A histidine on a helix, with tryptophans and tyrosines nearby and acidic residues beyond them, marked the site on the target, an Activator of Hsp90 ATPase homologue 1/2-like C-terminal domain-containing protein from Acidimicrobiia. The binder was a nanobody, numbered sequentially rather than by an antibody scheme.

Target: MHDDQNGEVTESNGRRVLRFVRRFPAAPTEVWSAITEPERMARWAYPGTIELRVGGAVRFDYGEQGEGNGVVLACVEHSLLEYEWGEGSDQWHIRYELVDDGEGGTVLTFDHFLPDPSNAEFAAGWHWHLERLGEIVVGRETADVQSDDRFLALMEMYSSR

Starting nanobody: EVQLAESGGGLVEPGGSLRLSCAASGRDIRVYEMGWGRQAPGKQRELVATIDFRGTADYVDSVKGRFTISRDNAKNTVYLQMNSLKPEDTAVYYCNARDLQYTRPGGDSWGQGTQVTVSS

Folding the sequences together gives this model.
């Protein structure tokens, strides 16, 4: 049986994309809050701000590693958020689509377009981040040590495919 | 945030050997690709050896067969064994860690460096 939490490389409009489809037992408004509010984003990904409109600024704070700057490409409140950040060959481009599942939950489609969607490190990284997002949206906390072992298992899984 | 501390540099004659150590703290190196870079006077820093999470090493041509990178995850430490040293190996050597939890640009960390001088 295929694990529906795993990322798969597919095509969208002739572009390769790394796609995850995730189901959360939280409403789209709750998931939207987790992917857009700075304090919540910091708990599963990076500290940062997103101006929620097309052309809005995206800014991530990597601490001593610097900062990421970008722009919102699409934004429909509680439904669609697409943005890019970074520069040149190290530019990142992702898209979130949230759909109400009719049972109080959300189906998230997460797409990674850039950099190279077939890279196993990006697949393992997003899988790991999306697991943490899943904990945040139901009000649970995550442990760093358990997180490292889980990430390495995901690296093994995606690297052997 | 991983912190890296290099040691083992020094002055050595051509043909000699040195072993560099990089002690990491703050994070478990298992989640990093580790490496060694070097910067010679007047040149840009270059990675010369890397070792992935599985222990697979890769080297630039100028050091293949002479340098060996290894990692000891239990000690949170990375080594560079440098044999058959040449004057052109003279440089400051830096430990490098690239974060494998990879959803952002520019995840590298570098140590402060240790001087290696090869003089006849």

All structures and effects on binding were computed, not measured. Each step mutated the working design, the best so far. Throughout, mutated residues belong to the binder and their contact partners to the target.

## Step 1: Arg98 to His, Arg104 to Tyr

Binder Arg98 formed a salt bridge with target Glu121, and Arg104 lay against Tyr46 and Tyr62. The calculation disfavored replacing them. Tyr104 added contact with Trp85, but His98 only hydrogen-bonded to Glu121, so losing the charge pair may have outweighed the extra packing.

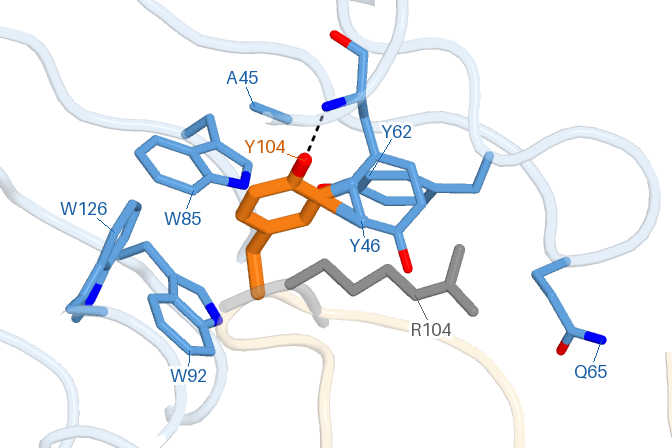
Arg104 (gray) to Tyr (orange), with target residues in blue, including Tyr46, Tyr62 and Trp85. Throughout, dashed lines are the polar contacts of just the one model drawn; the text goes by what most predictions agree on, which may be fewer bonds.

## Step 2: Arg54 to Asp, Asp108 to Tyr

In CDR2, Arg54 paired with Glu156 and touched Ser159, while Asp108 in CDR3 grazed Gln65. Computed binding was essentially unchanged, and the starting design stayed. Asp54 made no lasting contact, whereas Tyr108 gained a backbone hydrogen bond to Gln65, possibly offsetting the loss.

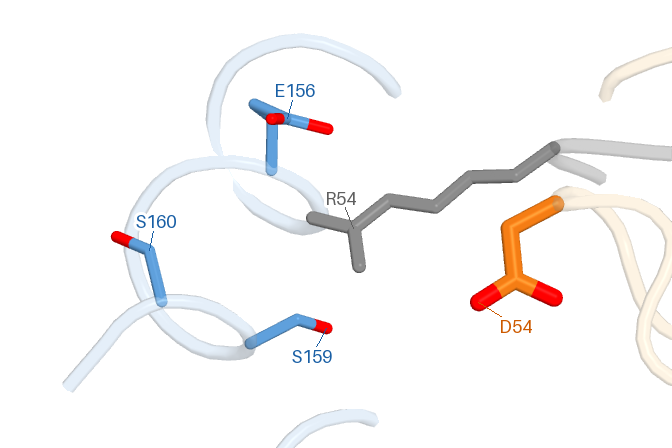
Arg54 to Asp, beside target Glu156, Ser159 and Ser160.

## Step 3: Gln101 to Ser, Arg104 to Trp

Gln101 in CDR3 rested on Trp128 and Phe151, and Arg104 on Tyr46 and Tyr62. This variant was less likely to bind, by the model. Trp104 additionally reached Phe60 and Trp85, but Ser101 lost Trp128, and binder Pro105 lost Trp85. The indole may have displaced its neighbor.

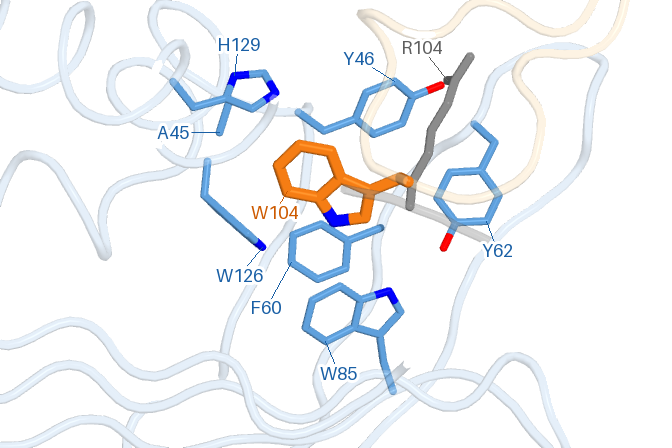
Arg104 to Trp, among target Tyr46, Phe60, Tyr62 and Trp85.

## Step 4: Leu100 to Trp, Tyr102 to Val

Within CDR3, Leu100 touched Glu121 and Phe151, and Tyr102 had no consistent partner. Computed binding went up, and this variant became the working design. Trp100 lay against Glu121 and Phe122, and Val102 brushed His129. Binder Arg104 and Gly106 gained hydrogen bonds to Gln65 and Asp90, respectively, although Arg98 lost its salt bridge. The loop apparently resettled, through either mutation or both.

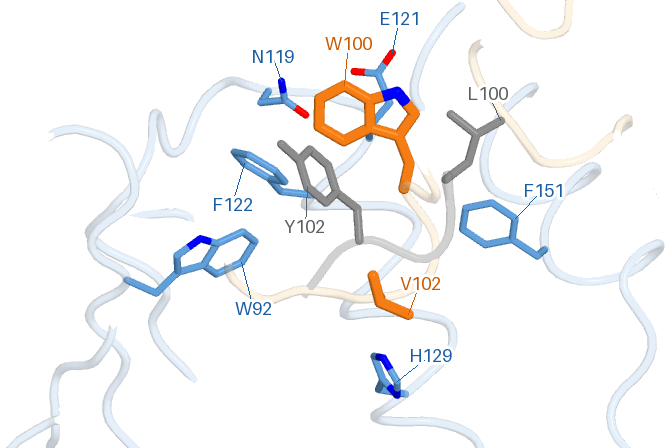
Leu100 to Trp and Tyr102 to Val, with target Glu121, Phe122, His129 and Phe151.

## Step 5: Phe53 to Trp, Val102 to Arg

Phe53 in CDR2 covered Leu152, Met155 and Glu156 on a target helix, while Val102 just reached His129. The mutations were expected to reduce affinity sharply. No reliable binding arrangement emerged, so contacts could not explain the drop.

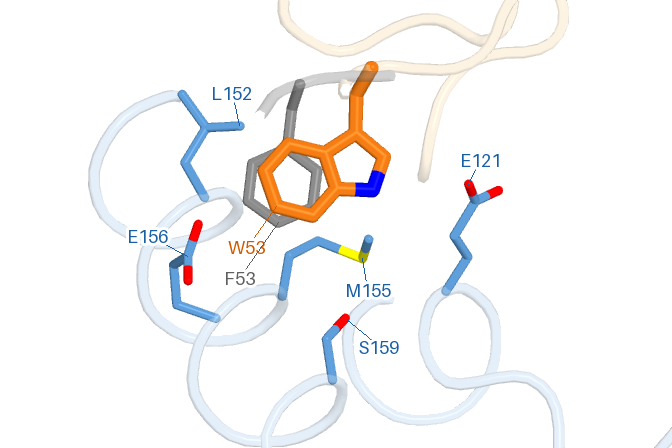
Phe53 to Trp, near target Leu152, Met155 and Glu156.

## Step 6: Phe53 to Trp, Gln101 to Phe

Phe53 sat on that same helix, and Gln101 touched Trp128 and Phe151, with a backbone hydrogen bond to His129. The calculation strongly disfavored the pair. The binder could not be placed with confidence, leaving the cause unresolved.

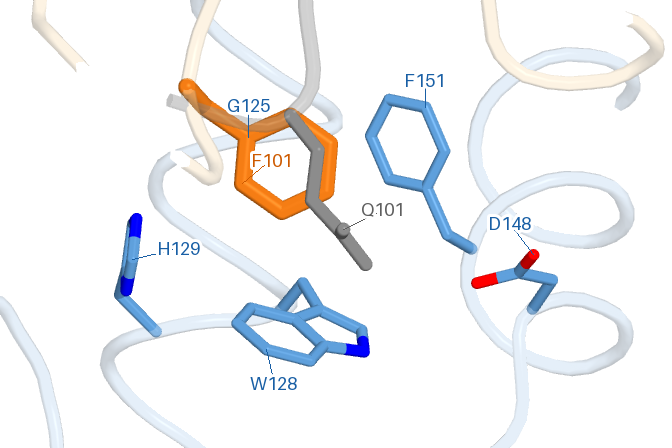
Gln101 to Phe, with the variant laid onto the earlier design's pose, near target Trp128, His129 and Phe151.

## Step 7: Trp100 to Leu, Gly106 to Ser

Trp100 contacted Glu121 and Phe122, and Gly106 made a backbone hydrogen bond to Asp90. The change was computed to be favorable and was carried forward alongside Val102. Leu100 returned to Phe151 and binder Arg98 regained its salt bridge, while Ser106 only skimmed Gln65 and Asp90. The restored charge pair may have outweighed contacts lost elsewhere in the loop. The result also suggested that Val102 mattered in step 4, though no variant isolated it.

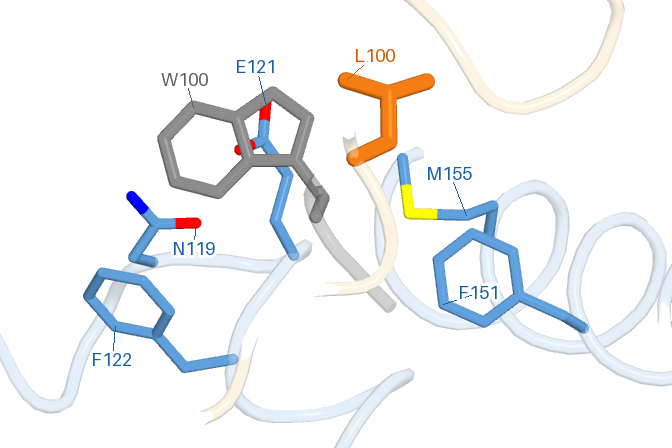
Trp100 to Leu, beside target Glu121, Phe122 and Phe151.

## Step 8: Phe53 to Trp, Thr103 to Gly

Phe53 held its helical patch. Thr103 in CDR3 nestled against Gly125, Trp126 and His129, with a hydrogen bond to His129 and a backbone one to Tyr46. Computed binding went down steeply. Trp53 missed Leu152, and Gly103 made only a backbone hydrogen bond to Tyr62. Removing the threonine side chain probably cost the loop an anchor.

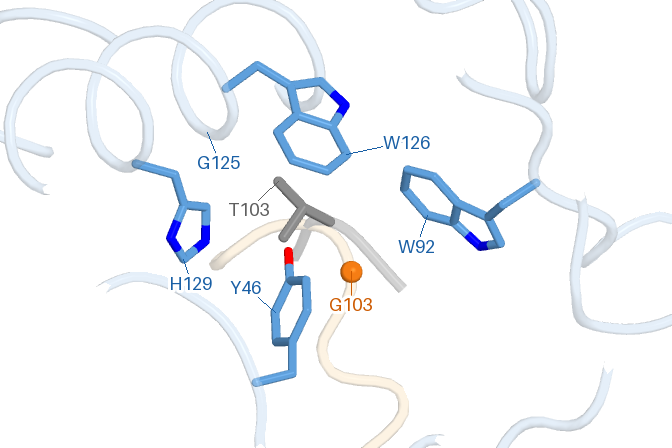
Thr103 to Gly, among target Tyr46, Gly125, Trp126 and His129.

## Step 9: Phe53 to Trp, Gly107 to Lys

Phe53 touched Leu152, Met155 and Glu156, and Gly107 in CDR3 scarcely met Gln65. The mutations were expected to enhance affinity, and both entered the working design. Trp53 spanned Leu152, Met155 and Ser159, Lys107 made a backbone hydrogen bond to Gln65, and binder Thr103 regained Trp92. Either mutation could have helped. Because Trp53 was accommodated here, the losses in steps 5, 6 and 8 likely depended on its companion mutations.

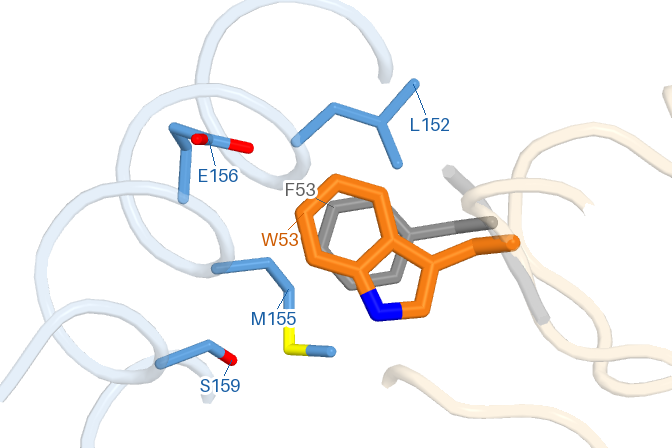
Phe53 to Trp, against target Leu152, Met155, Glu156 and Ser159.

## Step 10: Arg54 to Tyr, Thr103 to Glu

Arg54 bridged to Glu156, and Thr103 sat among Trp92, Gly125, Trp126 and His129. By the model, the variant was far less likely to bind. Tyr54 touched only Ser159, Glu103 retained only His129, and binder Arg98 lost its salt bridge. A carboxylate plausibly suited the aromatic pocket poorly, with the lost charge pairs adding to the cost.

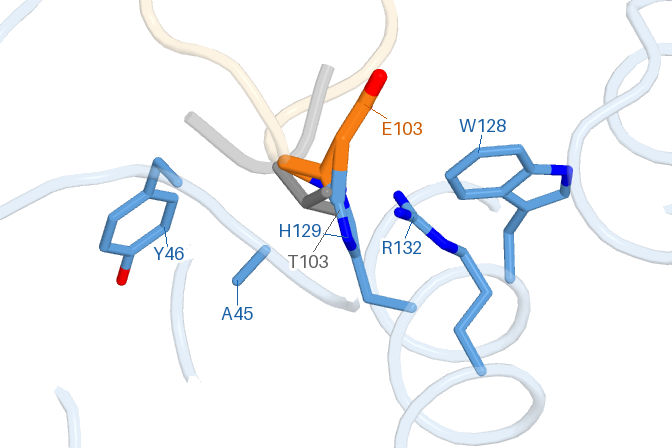
Thr103 to Glu, with the old binder laid onto the new pose, near target Tyr46, Trp128, His129 and Arg132.

## Step 11: Thr103 to Ser, Lys107 to Arg

Thr103 occupied its pocket, and Lys107 had its backbone bond to Gln65. The calculation showed no clear preference, so neither mutation was kept. Ser103 preserved contact with Tyr46, Trp92, Trp126 and His129, while Arg107 added a salt bridge to Glu121. A small hydroxyl side chain seemed adequate, unless the new bridge masked a loss.

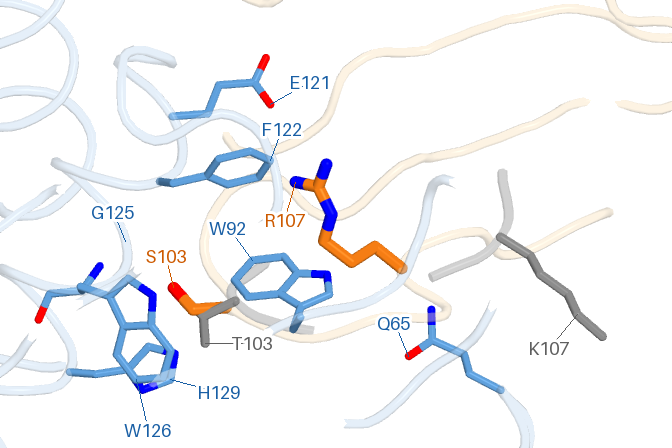
Thr103 to Ser and Lys107 to Arg, with target Gln65, Trp92, Glu121, Trp126 and His129.

## Step 12: Arg30 to Ile, Ser106 to Arg

Arg30 in CDR1 paired with Asp149 and leaned on Leu152, and Ser106 now had a backbone hydrogen bond to Asp90. The exchange was computed to be unfavorable. Ile30 kept only Leu152, while Arg106 added Tyr62 and Gln65. Those gains apparently did not repay the lost salt bridge.

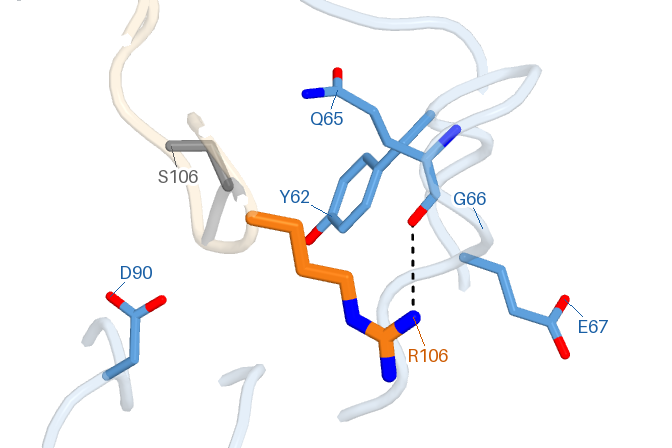
Ser106 to Arg, near target Tyr62, Gln65 and Asp90.

## Step 13: Gln101 to Pro, Thr103 to Ser

Gln101 rested on Phe151, and Thr103 filled the pocket beside His129. A large reduction in affinity was expected. Pro101 had no stable partner, and Ser103 shifted toward Tyr62 and Trp85, losing His129. Since serine was tolerated in step 11, a backbone constrained by proline was the likelier cause.

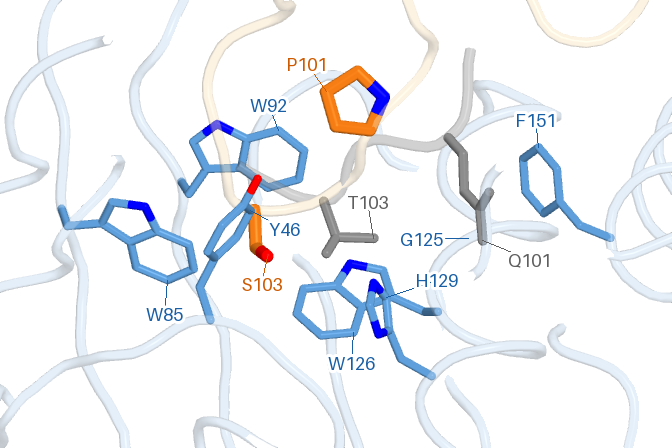
Thr103 to Ser and Gln101 to Pro, with target Trp85, Trp126, His129 and Phe151.

## Step 14: Leu100 to Phe, Pro105 to Glu

Leu100 met Glu121 and Phe151, while Pro105 lay against Trp85, Asp90 and Trp92. The pair was computed to be highly unfavorable. No dependable pose was found, so repulsion between Glu105 and target Asp90 remained a conjecture.

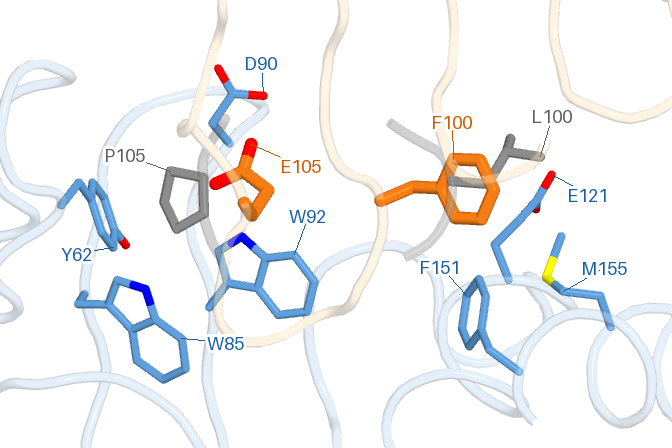
Pro105 to Glu and Leu100 to Phe, with target Trp85, Asp90, Trp92, Glu121 and Phe151.

## Step 15: Gln101 to Gly, Arg104 to Pro

Gln101 contacted Phe151, and Arg104 lay along Tyr46 and Tyr62. Computed binding fell substantially. Gly101 made only glancing contacts, and although Pro104 added Phe60 and Trp85, binder Thr103 lost its bond to Tyr46 and its packing against Gly125 and His129. Altered backbone flexibility probably distorted the loop.

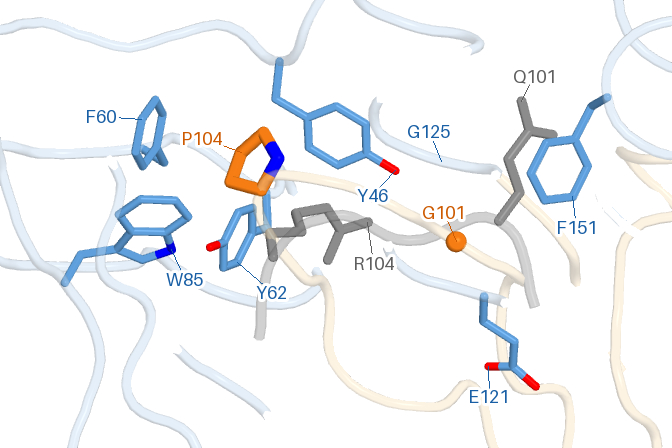
Arg104 to Pro and Gln101 to Gly, with target Tyr46, Phe60, Tyr62, Trp85 and Phe151.

## The final design and the target's preferences

The best design came from step 9 and was far more likely to bind than the start, by the model, with a confidently predicted interface. It carried Phe53 to Trp, Tyr102 to Val, Gly106 to Ser and Gly107 to Lys.

Final nanobody: EVQLAESGGGLVEPGGSLRLSCAASGRDIRVYEMGWGRQAPGKQRELVATIDWRGTADYVDSVKGRFTISRDNAKNTVYLQMNSLKPEDTAVYYCNARDLQVTRPSKDSWGQGTQVTVSS

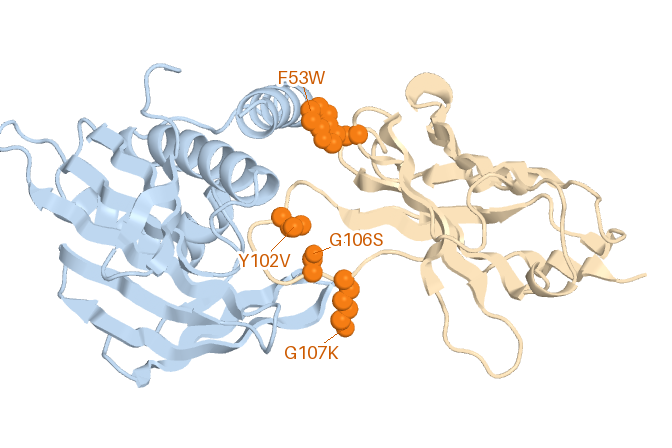
The final complex, with the target pale blue, the binder pale orange and side chains differing from the start as orange spheres.

The predictions favored a small hydroxyl side chain at binder position 103, beside target Trp126 and His129, with Arg104 and Pro105 against the neighboring aromatics. Along the target helix running from Phe151 to Ser159, they favored packing by binder Val31, Leu100, Gln101 and an aromatic residue at 53. Binder Arg30, Arg98 and Arg54 matched target Asp149, Glu121 and Glu156, though the last pair appeared dispensable in one variant. Binder positions 106 and 107 contributed backbone hydrogen bonds.

The calculation disfavored variants with acids at binder positions 103 or 105, arginine at 102, a replaced Gln101, or new glycines or prolines within 101 to 104, although each such change came with a second mutation. Extra aromatic contacts at position 104 never came with better predicted binding, so the results favored keeping the CDR3 loop seated over adding contacts at its neighbors' expense.